Computational notebook: nanobody edits against an Mrr-like N-terminal domain

Target, the restriction system protein Mrr-like N-terminal domain-containing protein from a Poribacteria bacterium: MDNPHKYVGLPFTPLMAQELILELFGGQAAGKEEIAGIVEETHLKRGGNQPRSLQHPITRALTLLKQTGLAENPIPGFWSIRSNKSEDVGKD
Starting nanobody, the first parent: QVQLQESGGGLVQAGGSLRLSCAASGNTFSINTMGWYRQAPGKEREFVAAISRSGSTYYADSVKGRFTISRDNAKNTVYLQMNSLKPEDTAVYYCASYPNNYWGQGTQVTVSS

Backbone model:
Amino acid sequence: MDNPHKYVGLPFTPLMAQELILELFGGQAAGKEEIAGIVEETHLKRGGNQPRSLQHPITRALTLLKQTGLAENPIPGFWSIRSNKSEDVGKD
Amino acid sequence: QVQLQESGGGLVQAGGSLRLSCAASGNTFSINTMGWYRQAPGKEREFVAAISRSGSTYYADSVKGRFTISRDNAKNTVYLQMNSLKPEDTAVYYCASYPNNYWGQGTQVTVSS
């Protein structure tokens, strides 16, 4: 919410969803529906265009994050998102 | 910073029960989700269960119906009730908190046949 104009006129894409997931859920774990809801709400509050479909961009973003090692899906519907900070001695 | 202290591990016969506890301390206001992972010798760490602040629960298929995760938000403590234990459940059980993926030191659970 720092810049309510950050996404003015922009569509909700998998790349934007990836950015938002890392920003909002980095170092966290949550259900897919919670992630989708908060990410969409943030996109809209920052002036972004209403998405045609929430599920496709979020699902694609999570899949891409998993493929690059930035997310895990240990069971269906539950996602752990990696933080880029090296704060945790117990995690590599 | 968050510190996690696991307890409740031990030796139990197959078919028995144990209850694990994990108390969180330090700056706990931001903790949303807490969970349990386990690691047996020579194996990768695997997800066991998680519970959100609002009480939504998630379980690995291998423990569904046998394990129950719960939390006491007033104490910043999460519990893992383990019933119908099997030798395959033998592992070090680690508590984790989110955000920031803090981990405790682990508690050994050994299930003898």

Every structure and every binding outcome below was computed, not measured.

1. The first variant carried N32R in CDR1 and N101G in CDR3 (residues are counted sequentially along each chain). It was predicted to bind more weakly than the parent, which was kept. N32R exchanged a small polar side chain for a long, positively charged one, and N101G removed a side chain altogether. Neither the parent nor the variant was placed reliably on the target, so no contact could explain the result.

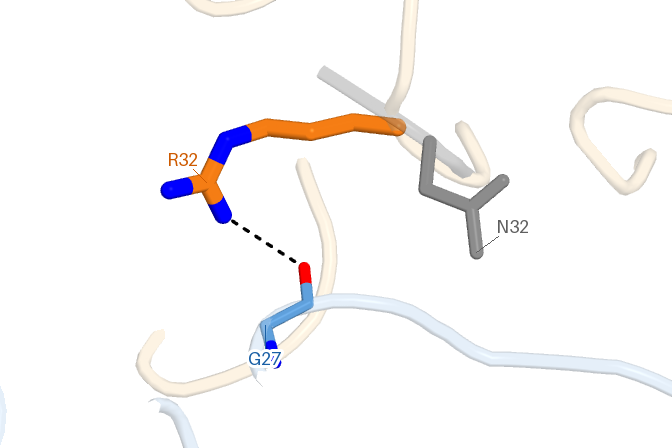
Close-up of N32R, with the old binder laid onto the new pose: old side chain gray, new one orange, and target residue G27 blue. Only one of the repeated predictions is pictured each time, with dashes for its possible hydrogen bonds; only those that persist from model to model count as bonds in the text.

2. This variant changed three neighbors in CDR3: Y98R, P99K and N100H. Together the edits were predicted to weaken binding, and the parent stayed. They replaced an aromatic ring with arginine, a rigid proline with lysine, and a polar asparagine with histidine. The added positive charge may have suited this surface poorly, but without a dependable pose on either side that remained a guess.

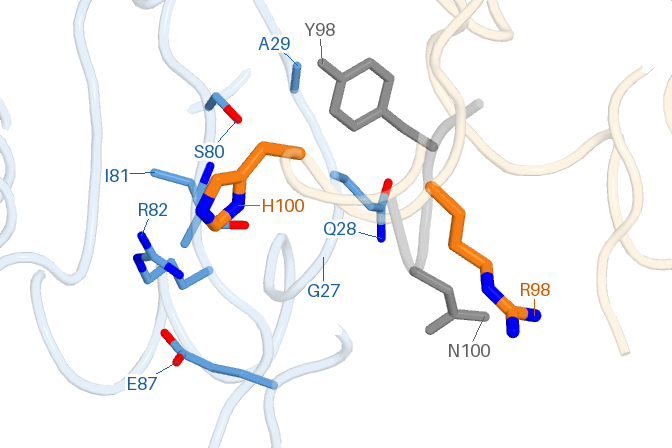
Close-up of Y98R and N100H near target residues G27, Q28, A29, S80, I81, R82 and E87.

3. Here T33Y in CDR1, Y58V in CDR2 and Y102F in CDR3 were tried together. The combination was computed to be unfavorable, so the parent was unchanged. T33Y added bulk, Y58V gave up an aromatic ring, and Y102F removed only a hydroxyl. No trustworthy contacts were available before or after, and the three effects could not be separated.

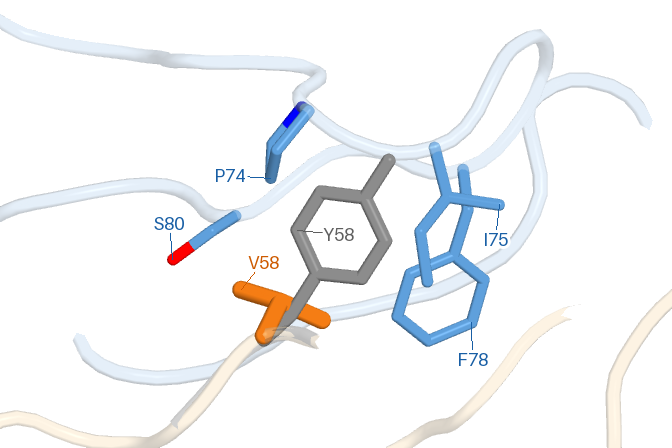
Close-up of Y58V, with the old binder laid onto the new pose, near target residues P74, I75, F78 and S80.

4. The next variant paired two CDR3 edits, Y98I and N101S. It was predicted to bind more tightly and became the new parent. The model now settled on a pose, in which I98 lay against the target's A29 and F78, while S101 held no lasting contact. A compact, greasy side chain plausibly suited that nonpolar patch better than the larger tyrosine, although the old contacts of Y98 were unknown.

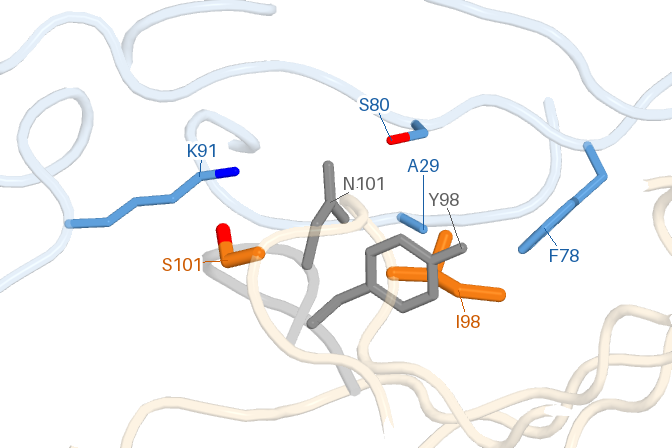
Close-up of Y98I and N101S, with the old binder laid onto the new pose, near target residues A29, F78, S80 and K91.

5. N32D in CDR1 was combined with I98N in CDR3. The pair was predicted to destabilize the complex by a large margin, and the parent was retained. In the parent, N32 hydrogen-bonded to the target's Q28 and I98 covered A29 and F78; the variant had no reliable pose. Placing polar asparagine where isoleucine had met nonpolar residues was a likely contributor, but N32D could have added to the loss.

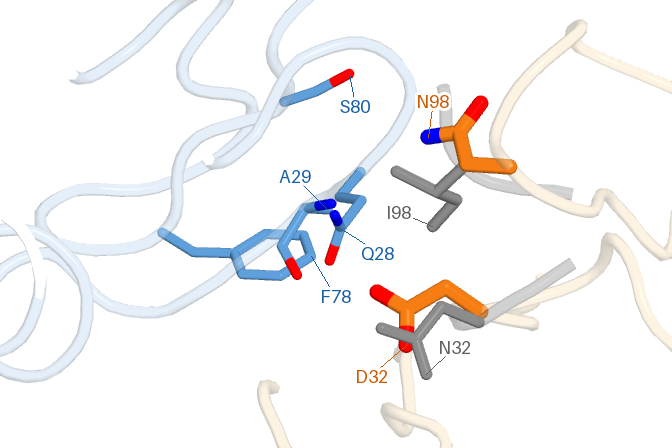
Close-up of I98N and N32D, with the variant laid onto the earlier design's pose, near target residues Q28, A29, F78 and S80.

6. Two conservative edits followed: Y58F in CDR2 and I98L in CDR3. Together they were expected to reduce affinity, leaving the parent in place. Y58 had rested against G31 and F78 of the target, and its side chain had hydrogen-bonded to the G31 backbone. Phenylalanine cannot make that bond, which may have mattered. I98L kept a similar size and greasiness, and the variant's uncertain pose did not show which edit was responsible.

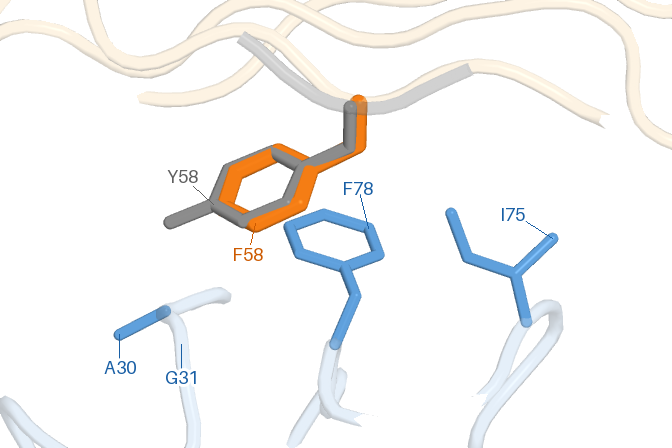
Close-up of Y58F near target residues A30, G31, I75 and F78.

7. T33V in CDR1, Y59F in CDR2 and P99V in CDR3 were made at once. This variant was predicted to bind far more weakly, and the parent stood. T33 had touched A29 and F78, with its side chain hydrogen-bonded to the A29 backbone. P99 had covered G27 and Q28, whereas Y59 had only grazed I75. Valine cannot replace threonine's hydrogen bond, a possible part of the loss, but the trio was not separated and its pose was unclear.

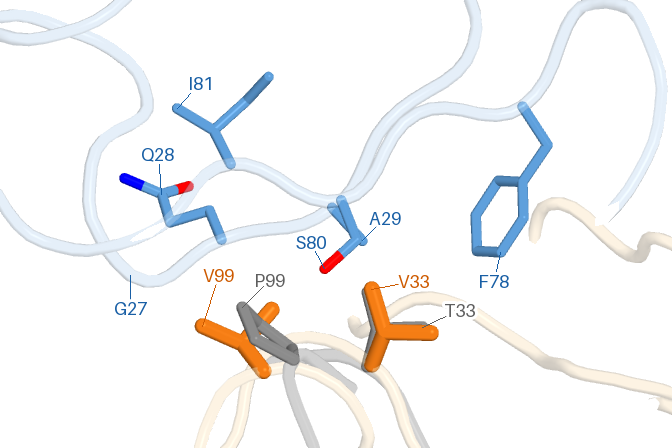
Close-up of P99V and T33V, with the variant laid onto the earlier design's pose, near target residues G27, Q28, A29, F78, S80 and I81.

8. This variant joined N32K in CDR1 to S101Y in CDR3. It was computed to be unfavorable, and the parent was kept. N32 had hydrogen-bonded to the target's Q28, while S101 had no stable partner. Lysine brought length and charge, and tyrosine brought a bulky ring to a position that had held a small residue. Crowding from that ring was possible, but the variant's pose was too uncertain to support a firm reason.

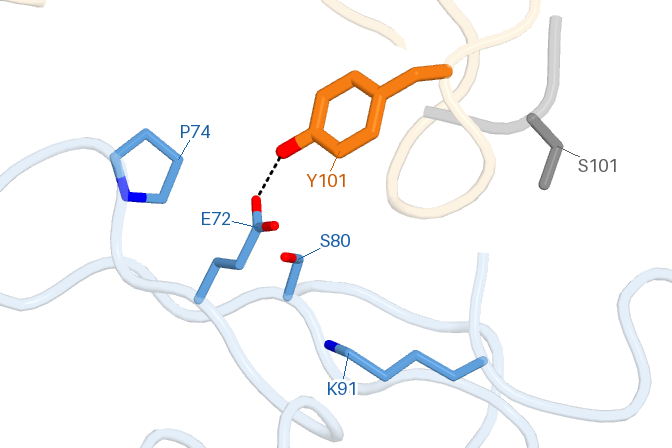
Close-up of S101Y near target residues E72, P74, S80 and K91.

9. The adjacent CDR2 edits Y58D and Y59S came next. They were predicted to weaken binding greatly, so the parent did not change. Y58 had offered both an aromatic face to G31 and F78 and a hydrogen bond to the G31 backbone; Y59 had made only slight contact with I75. No dependable pose remained. Putting a charged aspartate beside nonpolar F78 was probably costly, though Y59S was changed at the same time.

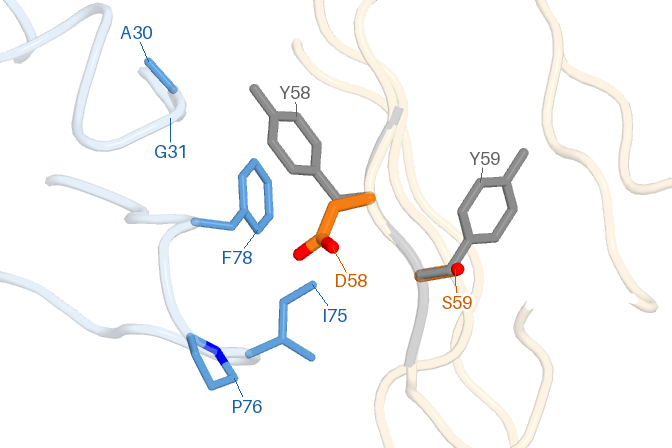
Close-up of Y58D and Y59S, with the variant laid onto the earlier design's pose, near target residues A30, G31, I75, P76 and F78.

10. S30K and N32K in CDR1 were combined with S52V in CDR2. The variant was predicted to strengthen binding and became the new parent. V52 gained contact with the target's A29 and F78, where S52 had none. K32 lay along Q28, replacing N32's hydrogen bond, and K30 found no lasting partner. T33 lost its contact with F78, and I98 its firm contact with A29. The greasy surface gained at V52 plausibly helped, but the three edits shared the credit.

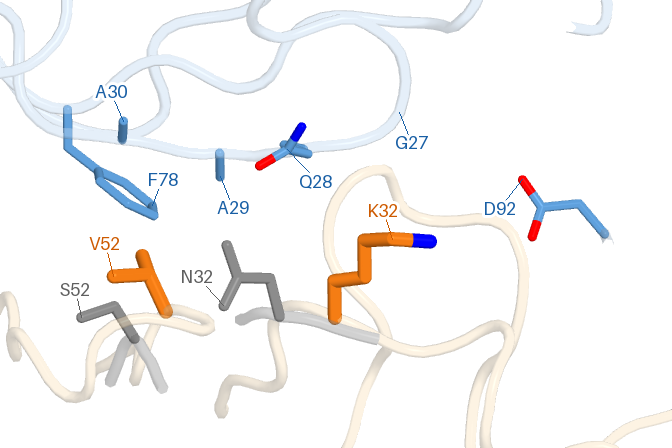
Close-up of S52V and N32K near target residues G27, Q28, A29, A30, F78 and D92.

11. S56G in CDR2 was tested with P99V in CDR3. The pair was predicted to bind more weakly, and the parent remained. Position 56 had no steady contact either way. V99 still covered G27, Q28 and S80 and added A29, but lost the contact P99 had made with R82. That exchange did not clearly explain the result; losing proline's rigidity, or adding glycine's flexibility, may have played a part.

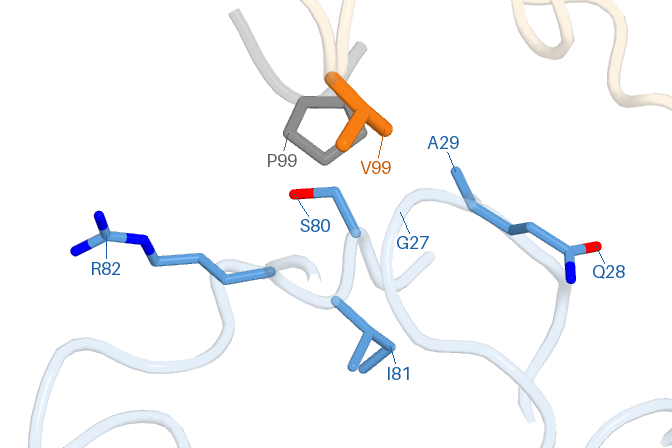
Close-up of P99V near target residues G27, Q28, A29, S80, I81 and R82.

12. Two CDR3 edits, I98L and S101K, made up this variant. It was expected to enhance affinity and was carried forward as the parent. I98 had only brushed A29, F78 and S80, whereas L98 settled against F78. S101 had been idle; the K101 side chain hydrogen-bonded to the backbone of the target's E87. Both new contacts could have helped, and neither edit was tested alone.

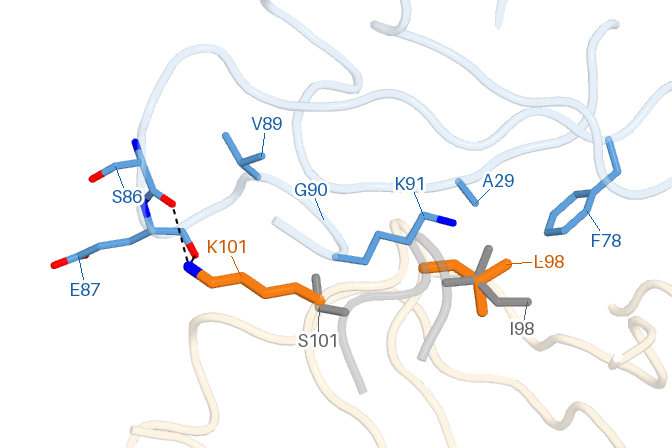
Close-up of I98L and S101K near target residues A29, F78, S86, E87, V89, G90 and K91.

13. L98G and Y102A both cut back CDR3. They were predicted to destabilize the complex severely, and the parent held. L98 had rested against F78, and G98 touched nothing steadily. Y102 had no lasting target contact before or after its edit. Loss of the greasy side chain at 98 was the likelier cause, though shortening Y102 could have disturbed the loop.

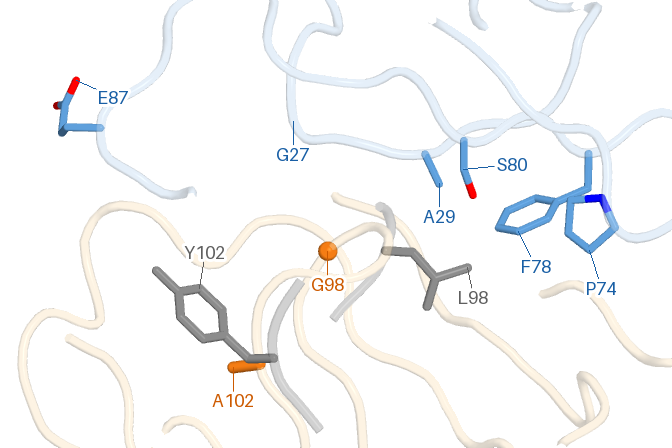
Close-up of L98G and Y102A near target residues G27, A29, P74, F78, S80 and E87.

14. K30S and K32N restored two earlier CDR1 residues while leaving V52 in place. The variant was predicted to bind far more weakly, so both lysines stayed in the parent. K30 had lightly touched E87, and K32 had lain along Q28; S30 made no steady contact, and N32 only grazed Q28 and A29. Elsewhere, V52 lost A29, and S54 lost its hydrogen bond to E34. Losing positive charge near acidic E87 may have contributed.

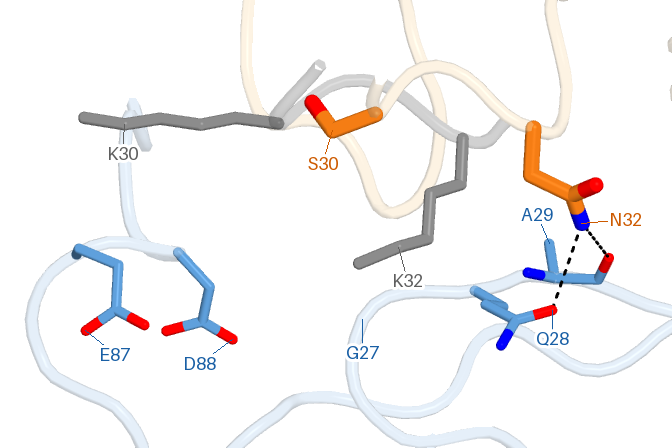
Close-up of K32N and K30S near target residues G27, Q28, A29, E87 and D88.

15. T28V in CDR1 was paired with Y58F in CDR2. This was computed to be favorable, and the variant became the parent. Position 28 had no steady target contact before or after. F58 kept the aromatic contact with G31 and F78 but gave up Y58's hydrogen bond to the G31 backbone, while V52 gained contact with A30. In this setting, the retained ring and extra greasy contact may have outweighed the lost bond; T28V's share was unclear.

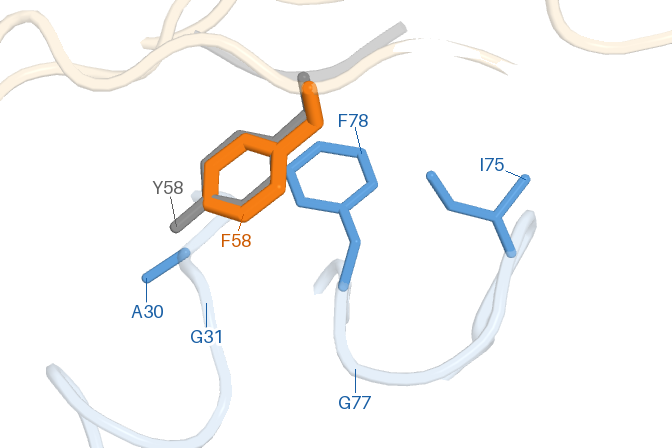
Close-up of Y58F near target residues A30, G31, I75, G77 and F78.

16. The next variant enlarged two CDR2 residues, with A50L and S54N. It was predicted to weaken binding by a large margin, and the parent was kept. A50 had fitted against F78, and S54 had hydrogen-bonded to the target's E34. The variant had no reliable pose. Leucine may have been too bulky beside F78, but S54N changed a second contact point, so the blame was shared.

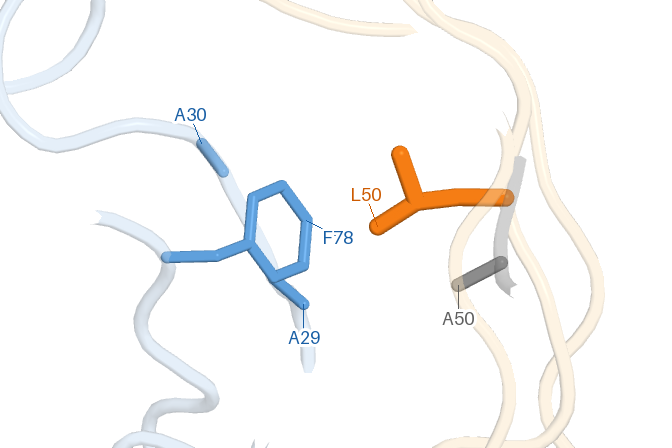
Close-up of A50L near target residues A29, A30 and F78.

17. V52S and F58Y returned two CDR2 positions to earlier residues. Together they were predicted to bind far more weakly, and the parent remained. V52 had covered A29, A30 and F78; S52 only grazed A29. Y58 kept the contacts with G31 and F78 and regained the hydrogen bond to the G31 backbone. S54 lost its bond to E34. The smaller, polar serine was the likelier problem, since position 58 kept its ring.

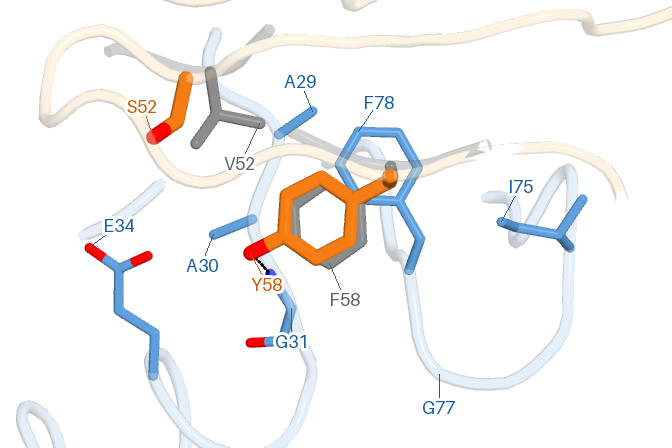
Close-up of F58Y and V52S near target residues A29, A30, G31, E34, I75, G77 and F78.

18. A50G and R53Y altered CDR2 once more. The pair was computed to be strongly unfavorable, so the parent stayed. A50 had touched F78, and G50 did not. R53 had made slight contact with Q28, and Y53 made none that lasted. V52 also lost A29 and A30, and S54 lost its hydrogen bond to E34. Removing even alanine's small side chain may have loosened this patch, but R53Y was not ruled out.

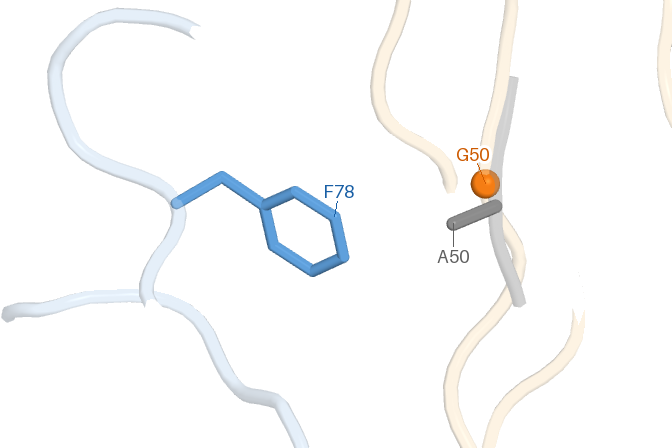
Close-up of A50G near target residue F78.

The best design was the parent set by variant 15. It carried T28V, S30K, N32K, S52V, Y58F, Y98L and N101K relative to the start, and was predicted to bind far more tightly.

Final nanobody: QVQLQESGGGLVQAGGSLRLSCAASGNVFKIKTMGWYRQAPGKEREFVAAIVRSGSTFYADSVKGRFTISRDNAKNTVYLQMNSLKPEDTAVYYCASLPNKYWGQGTQVTVSS

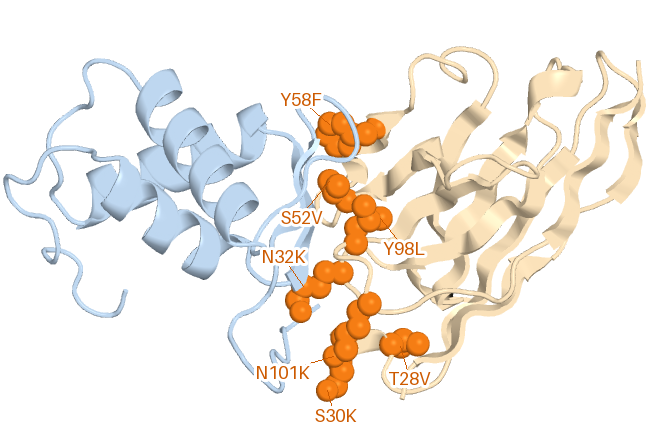
The whole final complex, with the target pale blue, the binder pale orange, and the side chains that differ from the start shown as orange spheres.

What this target wants from a binder, as far as the predictions go, is a snug, mostly nonpolar surface around F78 and the strand from G27 to G31. Position 52 favored valine over serine. Position 58 favored an aromatic ring: tyrosine and phenylalanine both served, depending on the rest of the design, while variants with valine or aspartate lost. Position 98 favored isoleucine or leucine, with the better choice again depending on context; variants with asparagine or glycine there fell far behind.

Position 50 appeared to need alanine, since variants with glycine or leucine both did much worse, though each carried a second edit. P99 covered G27, Q28 and the S80 to R82 stretch, and no variant replacing it won. T33 is best kept for its side chain's hydrogen bond to the A29 backbone, and S54 for its bond to E34. F47, in the framework, met P74, I75 and F78 but was never varied.

At the edge, lysines at 30 and 32 were favored as a pair once V52 was present, and K101 came in with L98. Positive charge was no general remedy: N32R and an earlier N32K each appeared in losing variants. The predictions therefore favor greasy side chains of fitted size at the center, lysines only at selected edge positions, and avoiding polar, charged or missing side chains against F78. Because most edits came in groups, single changes would be the clearest next test.